The target is a HAD hydrolase family protein from Chloroflexota.

Target sequence: MRKLNIFFDVDNTLLMWDGSLRNHTRDVFQRILDQGHLIYIWSGVGIRRWEMEVNKLDHYVTDYFIKPLYDHRARLPKLGVTVEPDFVIDDHRSVVEVFGGYHIPDIATPDDEELLRVAEAIEARARGEPDGESPRLIPSDGQPPTVQG

Starting antibody Fv, numbered sequentially along each chain: VH: DVQLQESGPSLVKPSQTLSLTCSVTGDWRLVKKLSWIRKFPGNRLEYMGYVFSKDGAYYNPSLKSRISITRDTSKNQYYLDLNSVTTEDTATYYCANLQKDYWGQGTLVTVSA VL: DIVLTQSPATLSVTPGNSVSLSCRASQSVLELLHWYQQKSHESPRLLIKAADFRMSGIPSRFSGSGSGTDFTLSINSVETEDFGMYFCQQSYDSPVTFGGGTKLEIK

The two are predicted to dock like this:
């Protein structure tokens, strides 16, 4: 099983418009760590450490970065991103299309289970299984890694 | 589009609590994170803090023992409370969403005996 | 806290001339440095986001440059409506901080 660097966006991915935490976040973070993967948090608006601390999620997080908003791969070194994203979860499709991962809906219903689908997708990717046919599961753009890690 | 408007007293006595309200009209779902900023005489700006969830607020460490920022999503209102004020808290107070560049008009609060 | 130092504190200029305003950060903020204009009795207005991105509706005579710790706001051919206060602001890390401002005034 391959160890992956898992990158989560914050706004409309983990923290919804009303400030609530998306369903299953804590359980999924634990599940990702139990599989031997690393969790990173990034955002275009700044370092989001405090939001993770308030939600008692900071112990799961390996590091925090500024997310590139354009020229995604080329900008990683300039933004101080020291590890290559292996799987990105984001409500904005463009960054997911570059690195591969899960394009999560920007709206969550009260019974939202999207993060459970994310956990399943990460586990399958780590086993080297082909992606399923879900429109939300996106392969990387196939370009060489910009950052060694 | 979104509009922000500060309201509250223009005069507060030393040692009292300064309480301000920011009212949001328009598409309030675009205001995810509401900040309070104040401008002192002499044009210095100070970021006071923000609120992003019912119980989640960040406070500037310089104010952390005196400040509370809260919200009421049912009323689309955000609140600033600043305790134990002195004349040095005299300033124009703004509510803002810095990401979208939404600002209220500002309200001058004078702290005077 | 990340300290933003703006210079000069006051810049006197004849309309039609060009100026540069400086903002220096006490540590790298990458490109998460923003420029605001504030005229008398108005709220601040965002001119430049993320070091060099000019906001919609802002005249092309305004431009920003820099990254890391050293940033510049340039105004080509200053117009009378440009006089007022200019602030830089970083959003890289908490707390958000502002520079002390540069007053642009008529010479």
């Amino acid at each position: 099983m391959r160890k992956l660097n898992i990158f989560f966006d914050v706004d409309n991915t983990l923290l919804m418009w009303d400030g609530s935490l998306r369903n299953h976040t804590r359980d999924v973070f634990q599940r990702i760590l139990d599989q031997g993967h690393l969790i990173y948090i990034w955002s275009g608006v700044g370092i989001r450490r405090w939001e993770m601390e308030v939600n008692k999620l900071d112990h799961y997080v390996t590091d925090y970065f500024i997310k590139p908003l354009y020229d995604h791969r080329a900008r990683l070194p300039k933004l101080g991103v020291t590890v290559e994203p292996d799987f990105v979860i984001d409500d904005h499709r463009s960054v997911v299309e570059v690195f591969g991962g899960y394009h999560i809906p920007d709206i969550a219903t009260p019974d939202d289970e999207e993060l459970l689908r994310v956990a399943e997708a990460i586990e399958a990717r780590a086993r080297g299984e082909p992606d399923g046919e879900s429109p939300r599961l996106i392969p990387s753009d196939g370009q060489p890694p910009t950052v060694q890690g | 589009d979104v509009q922000l408007q500060e309201s509250g007293p223009s005069l507060v006595k030393p040692s009292q609590t300064l309480s301000l309200t920011c009212s949001v009209t328009g598409d309030w779902r675009l205001v995810k994170k509401l900040s309070w900023i104040r401008k002192f005489p002499g044009n210095r700006l100070e970021y006071m803090g923000y609120v992003f969830s019912k119980d989640g607020a960040y406070y500037n460490p310089s104010l952390k023992s005196r400040i509370s920022i809260t919200r009421d999503t049912s009323k689309n209102q955000y609140y600033l409370d600043l305790n134990s004020v002195t004349t040095e808290d005299t300033a124009t107070y703004y509510c803002a969403n810095l990401q979208k560049d939404y600002w209220g008009q500002g309200t001058l609060v004078t702290v005077s005996a | 806290d990340i300290v933003l130092t703006q210079s000069p504190a006051t810049l006197s200029v004849t309309p039609g001339n060009s100026v540069s305003l400086s903002c220096r950060a006490s540590q790298s903020v990458l490109e998460l440095l923003h420029w605001y204009q504030q005229k008398s009795h108005e709220s601040p207005r965002l001119l430049i986001k993320a070091a060099d991105f000019r906001m919609s509706g802002i005249p092309s005579r305004f431009s920003g440059s820099g990254s890391g710790t050293d940033f510049t706001l340039s105004i080509n051919s200053v117009e009378t409506e440009d006089f007022g206060m200019y602030f830089c602001q970083q959003s890289y890390d908490s707390p958000v901080t502002f520079g002390g401002g540069t007053k642009l005034e008529i010479k």

Every structure and outcome described here was predicted by computation, and none was measured.

The first step was light-chain L32F, at a leucine that rested against target Ile66. The substitution was predicted to diminish binding sharply. No reliable binding arrangement emerged, so the cause is uncertain, but the larger ring may not have fit.

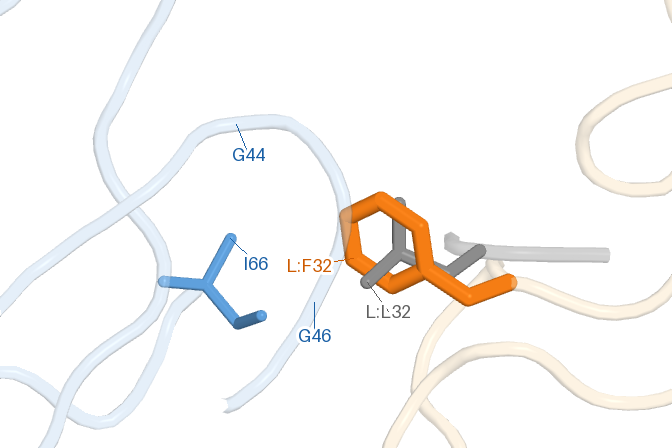
Light-chain L32F near target Gly44, Gly46 and Ile66, with the old side chain in gray, the new one in orange and target residues in blue. Here and below, any dashes link polar atoms that lie close in one sampled model; the text counts only contacts that most of the models share.

Step two, light-chain E31L, replaced a glutamate that formed a salt bridge with target Arg75. Predicted binding hardly moved, and the starting design remained the template for further substitutions. The leucine met target Leu79, and this hydrophobic contact may have offset the lost charge pair.

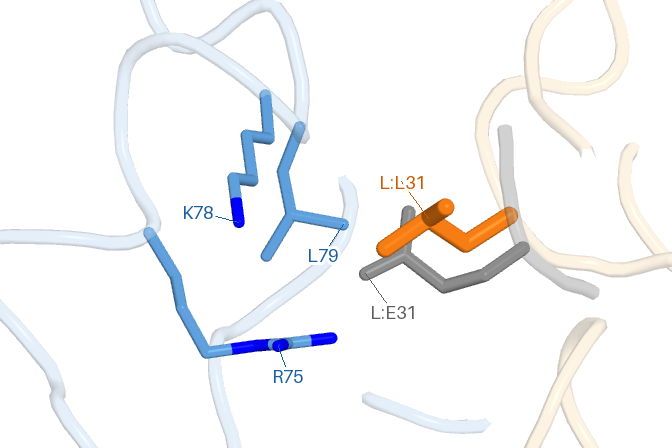
Light-chain E31L beside target Arg75, Lys78 and Leu79.

Step three combined heavy-chain F52D+S53G with light-chain L32V. On the target, the phenylalanine had touched Leu15 and Glu51, the serine Gly19, and the leucine Ile66. The trio was expected to reduce affinity greatly. The complex could not be modelled with confidence; putting a charge in place of the ring is a plausible cause, but the three effects could not be separated.

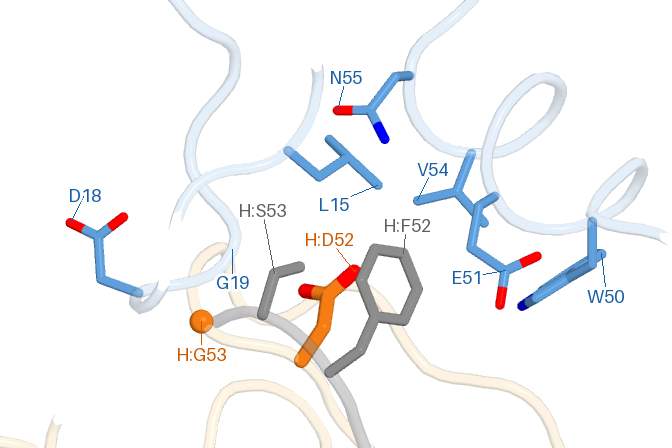
Heavy-chain F52D+S53G with target Leu15, Gly19 and Glu51.

Step four paired heavy-chain S53L+Y58V with light-chain Y92A. The heavy-chain residues had lain against target Gly19 and Trp50, respectively, while the light-chain tyrosine touched target Ile47 and Ile66 and shared a backbone hydrogen bond with the former. These substitutions were predicted to diminish binding severely. No dependable pose was found, perhaps because two aromatic surfaces vanished at once.

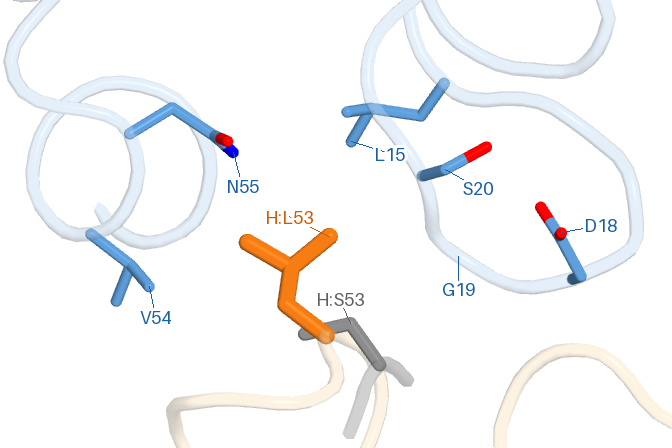
Heavy-chain S53L near target Asp18, Gly19 and Ser20.

In step five, heavy-chain K33R changed a lysine sitting close to another positive charge, target Arg48. It was predicted to boost binding, and the variant became the template. The arginine still neighbored Arg48 but formed a salt bridge with target Glu51, while the backbone of heavy-chain Ala57 gained a hydrogen bond to target Trp50. Finding an acidic partner probably eased the cost of an awkwardly placed charge.

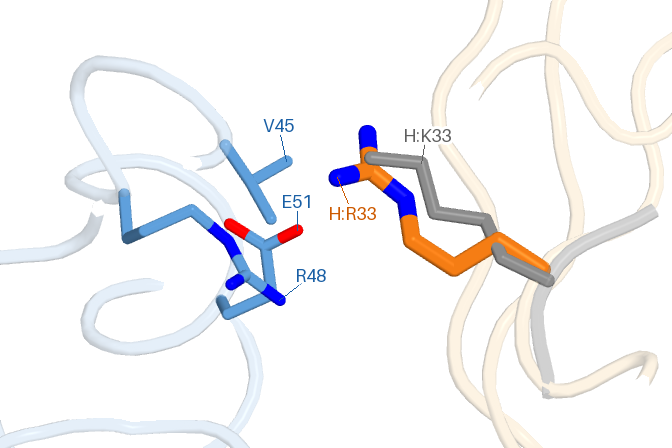
Heavy-chain K33R with target Val45, Arg48 and Glu51.

Step six brought heavy-chain Y50T+F52S together with light-chain Y92E. Heavy-chain Tyr50 had hydrogen-bonded to target Glu51, the phenylalanine had contacted target Leu15, Glu51 and Val54, and light-chain Tyr92 had met target Ile47 and Ile66. The combination was expected to reduce affinity by a wide margin. It gave no trustworthy complex, possibly because smaller polar groups could not stand in for three rings.

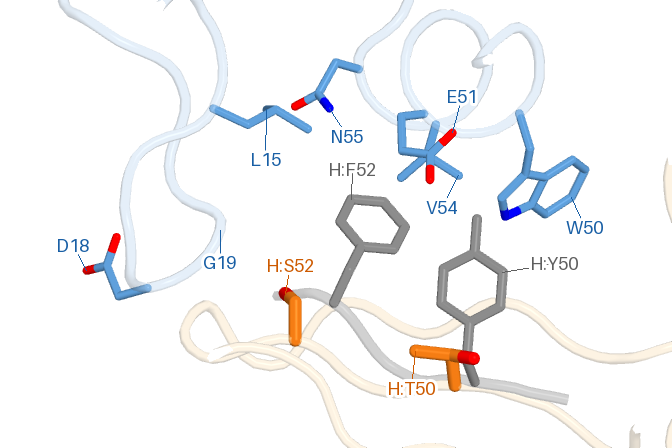
Heavy-chain Y50T+F52S, laid onto the earlier design's pose, with target Leu15, Glu51 and Val54.

Step seven, heavy-chain G56H, added a side chain where glycine had only grazed target Val54. This was predicted to diminish binding. The histidine did settle against Val54, but hydrogen bonds from heavy-chain Ala57 to target Trp50 and from heavy-chain Arg71 to the target Asp18 backbone disappeared. The added bulk may have shifted the loop.

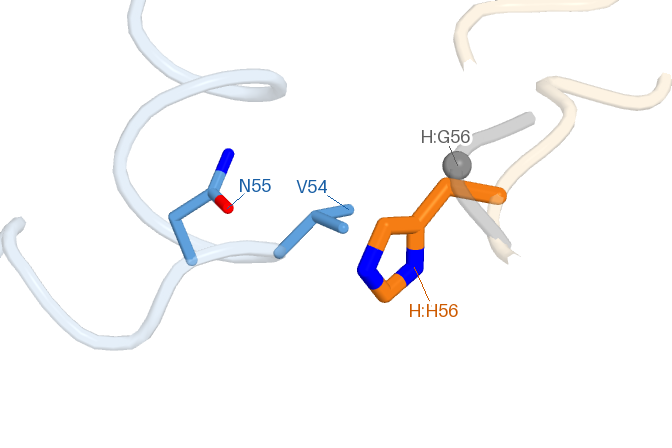
Heavy-chain G56H next to target Val54 and Asn55.

Step eight was heavy-chain Q99D, at a CDR-H3 glutamine lying against target Val45. Expected to enhance affinity, it joined the template. The aspartate kept that contact, while heavy-chain Lys32 and Tyr50 gained packing against target Asp11 and Glu51, respectively. The shorter side chain may have let its neighbors settle, though its charge sat near the similarly charged Asp11, so the contacts do not fully explain the gain.

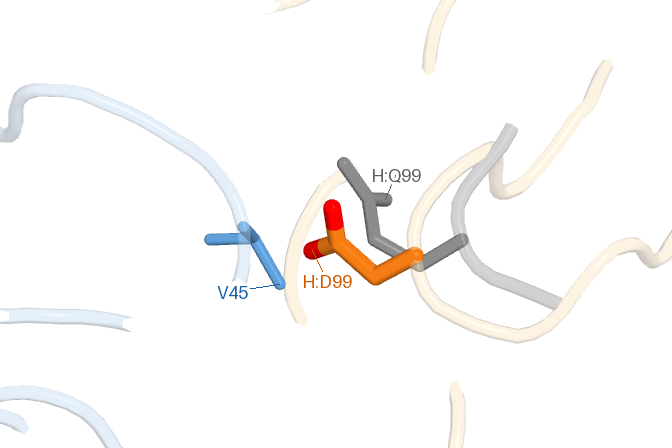
Heavy-chain Q99D beside target Val45.

In step nine, heavy-chain S53N enlarged the serine touching target Gly19. The substitution was expected to reduce affinity. Asparagine added a hydrogen bond to the Gly19 backbone, but heavy-chain Arg71 lost its bond to the backbone of target Asp18. A larger residue may have fit this target loop less comfortably.

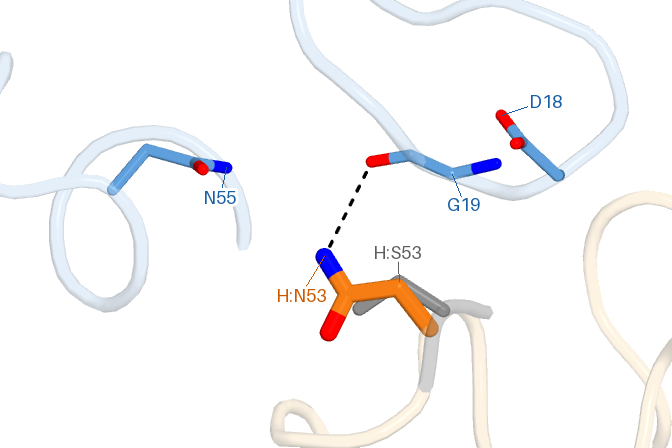
Heavy-chain S53N with target Asp18, Gly19 and Asn55.

Step ten tried heavy-chain F52V alone, replacing the ring that contacted target Leu15, Glu51 and Val54. It was predicted to diminish binding steeply. Valine merely brushed target Asp18 and Gly19, and the hydrogen bond between heavy-chain Ala57 and target Trp50 was lost. Hydrophobicity alone seemed insufficient without the ring's reach.

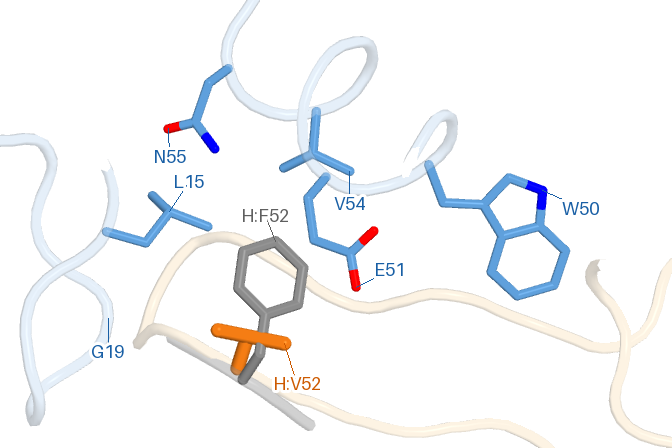
Heavy-chain F52V among target Leu15, Gly19, Glu51 and Val54.

Step eleven combined heavy-chain K32N with light-chain E31L+S91G. On the target, the lysine had touched Asp11 and Trp17 and hydrogen-bonded to Asn12, the glutamate had paired with Arg75, and the serine had skimmed Val45 and Gly46. The set was predicted to boost binding, and all three substitutions entered the template.

The asparagine hydrogen-bonded to target Asp11 and stayed against Trp17, the leucine met target Leu79, and the glycine still made only glancing contact. Light-chain Asp52 took over the salt bridge to target Arg75, and light-chain Lys49 reached target Leu69. Heavy-chain Phe52 gained a backbone hydrogen bond with target Gly19, although heavy-chain Arg71 lost its bond to target Asp18. This broad rearrangement may explain the gain, which cannot be assigned to one substitution.

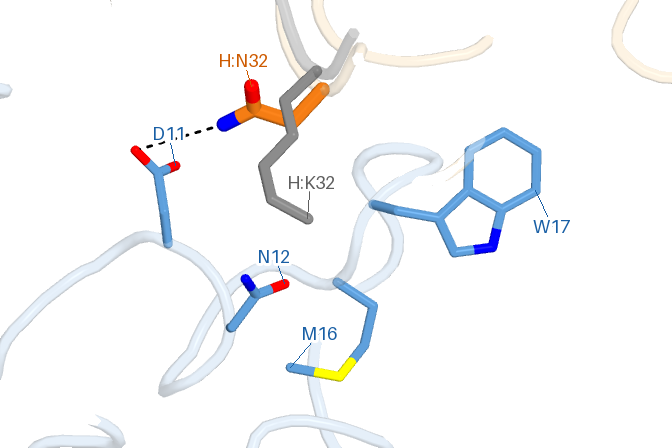
Heavy-chain K32N with target Asp11, Asn12 and Trp17.

Step twelve, heavy-chain R33V, removed the arginine that lay against target Arg48 and paired with target Glu51. Expected affinity stayed about level, and the template kept arginine. Valine made no lasting target contact. Losing the salt bridge may have been balanced by relief from repulsion, suggesting that the original lysine's unpaired charge had been the liability.

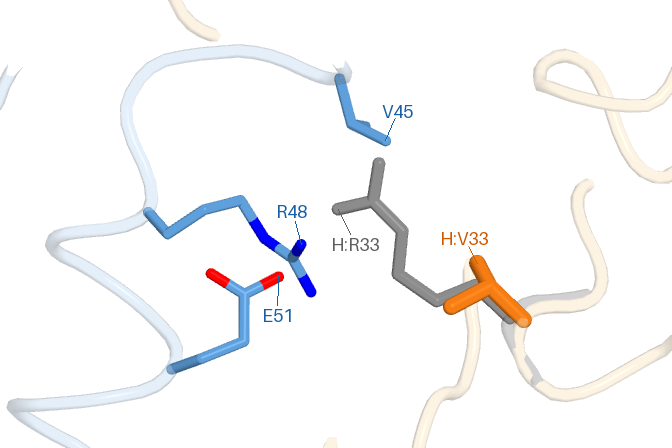
Heavy-chain R33V near target Val45, Arg48 and Glu51.

In step thirteen, light-chain L30V shortened a leucine resting on target Leu79. Binding was predicted to be much the same, so the template stood. Valine touched both Ile66 and Leu79 on the target, and this nonpolar patch apparently accepted either side chain.

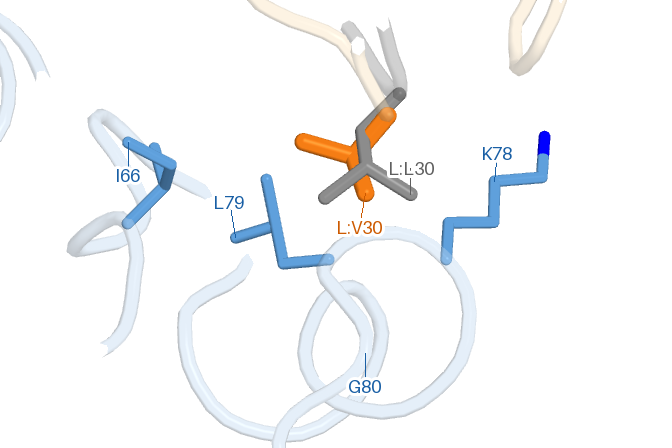
Light-chain L30V beside target Ile66 and Leu79.

Step fourteen joined heavy-chain R33K+D99R with light-chain Y92R. On the target, the arginine had paired with Glu51 beside Arg48, the aspartate had touched Val45 near Asp11, and the tyrosine had covered Ile47 and Ile66. Together they were expected to reduce affinity drastically. Heavy-chain Lys33 remained near target Arg48 without a salt bridge, heavy-chain Arg99 still touched target Val45, and light-chain Arg92 kept only target Ile66. Added positive charge and lost aromatic packing could both have contributed.

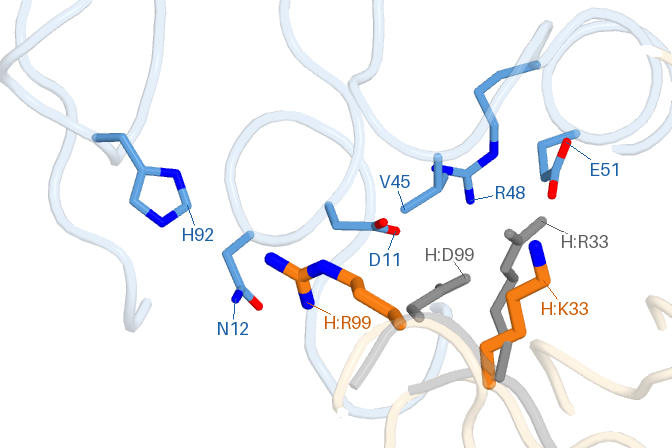
Heavy-chain R33K+D99R with target Asp11, Val45, Arg48 and Glu51.

Step fifteen, light-chain L32G, removed the side chain touching target Ile66. Predicted binding was essentially unchanged, and the template retained leucine. Glycine had no persistent target contact, which suggests that the leucine contributed little and that phenylalanine's earlier problem was crowding.

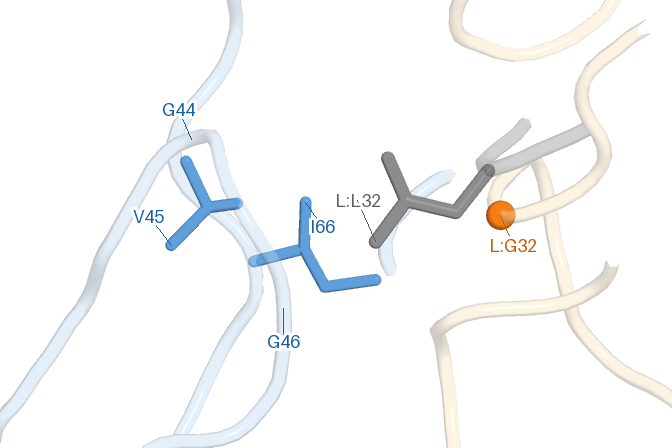
Light-chain L32G near target Gly44, Gly46 and Ile66.

The best design was the template from step eleven, carrying heavy-chain K32N+K33R+Q99D and light-chain E31L+S91G. These substitutions were predicted to boost binding greatly over the start, with a confidently modelled interface.

Final sequence: VH: DVQLQESGPSLVKPSQTLSLTCSVTGDWRLVNRLSWIRKFPGNRLEYMGYVFSKDGAYYNPSLKSRISITRDTSKNQYYLDLNSVTTEDTATYYCANLDKDYWGQGTLVTVSA VL: DIVLTQSPATLSVTPGNSVSLSCRASQSVLLLLHWYQQKSHESPRLLIKAADFRMSGIPSRFSGSGSGTDFTLSINSVETEDFGMYFCQQGYDSPVTFGGGTKLEIK

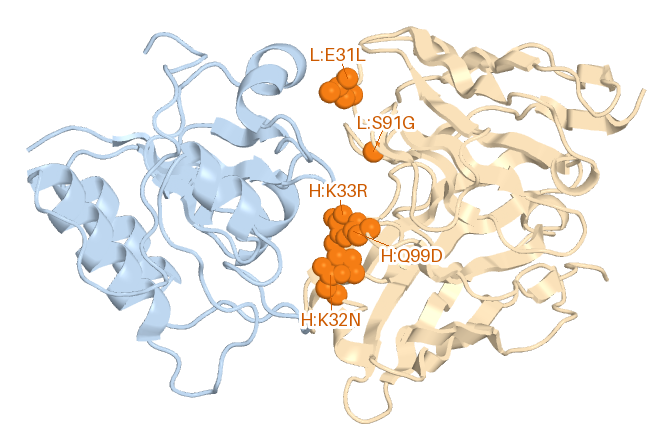
The final complex, with the target in pale blue, the binder in pale orange and side chains that differ from the start as orange spheres.

Against this target, the predictions favored a large aromatic residue at heavy-chain position 52, spanning target Leu15, Glu51 and Val54, with small residues at heavy-chain positions 53 and 56. They also supported keeping heavy-chain Tyr50 at target Glu51, heavy-chain Tyr58 at target Trp50, and light-chain Tyr92 at target Ile47 and Ile66, although these were only replaced in combinations. Heavy-chain Trp28 and Arg29 contacted target Trp17 but were never varied.

Among polar heavy-chain sites, the predictions preferred aspartate to glutamine at 99, and either a salt-bridged arginine or an uncharged valine at 33. Heavy-chain Asn32 and light-chain Leu31 and Gly91 were favored as a set. On the light chain, position 30 accepted leucine or valine, and 32 accepted leucine or glycine. The predictions argued against a bulky ring at light-chain 32, an unpaired positive charge beside target Arg48, and a smaller side chain in place of heavy-chain Phe52.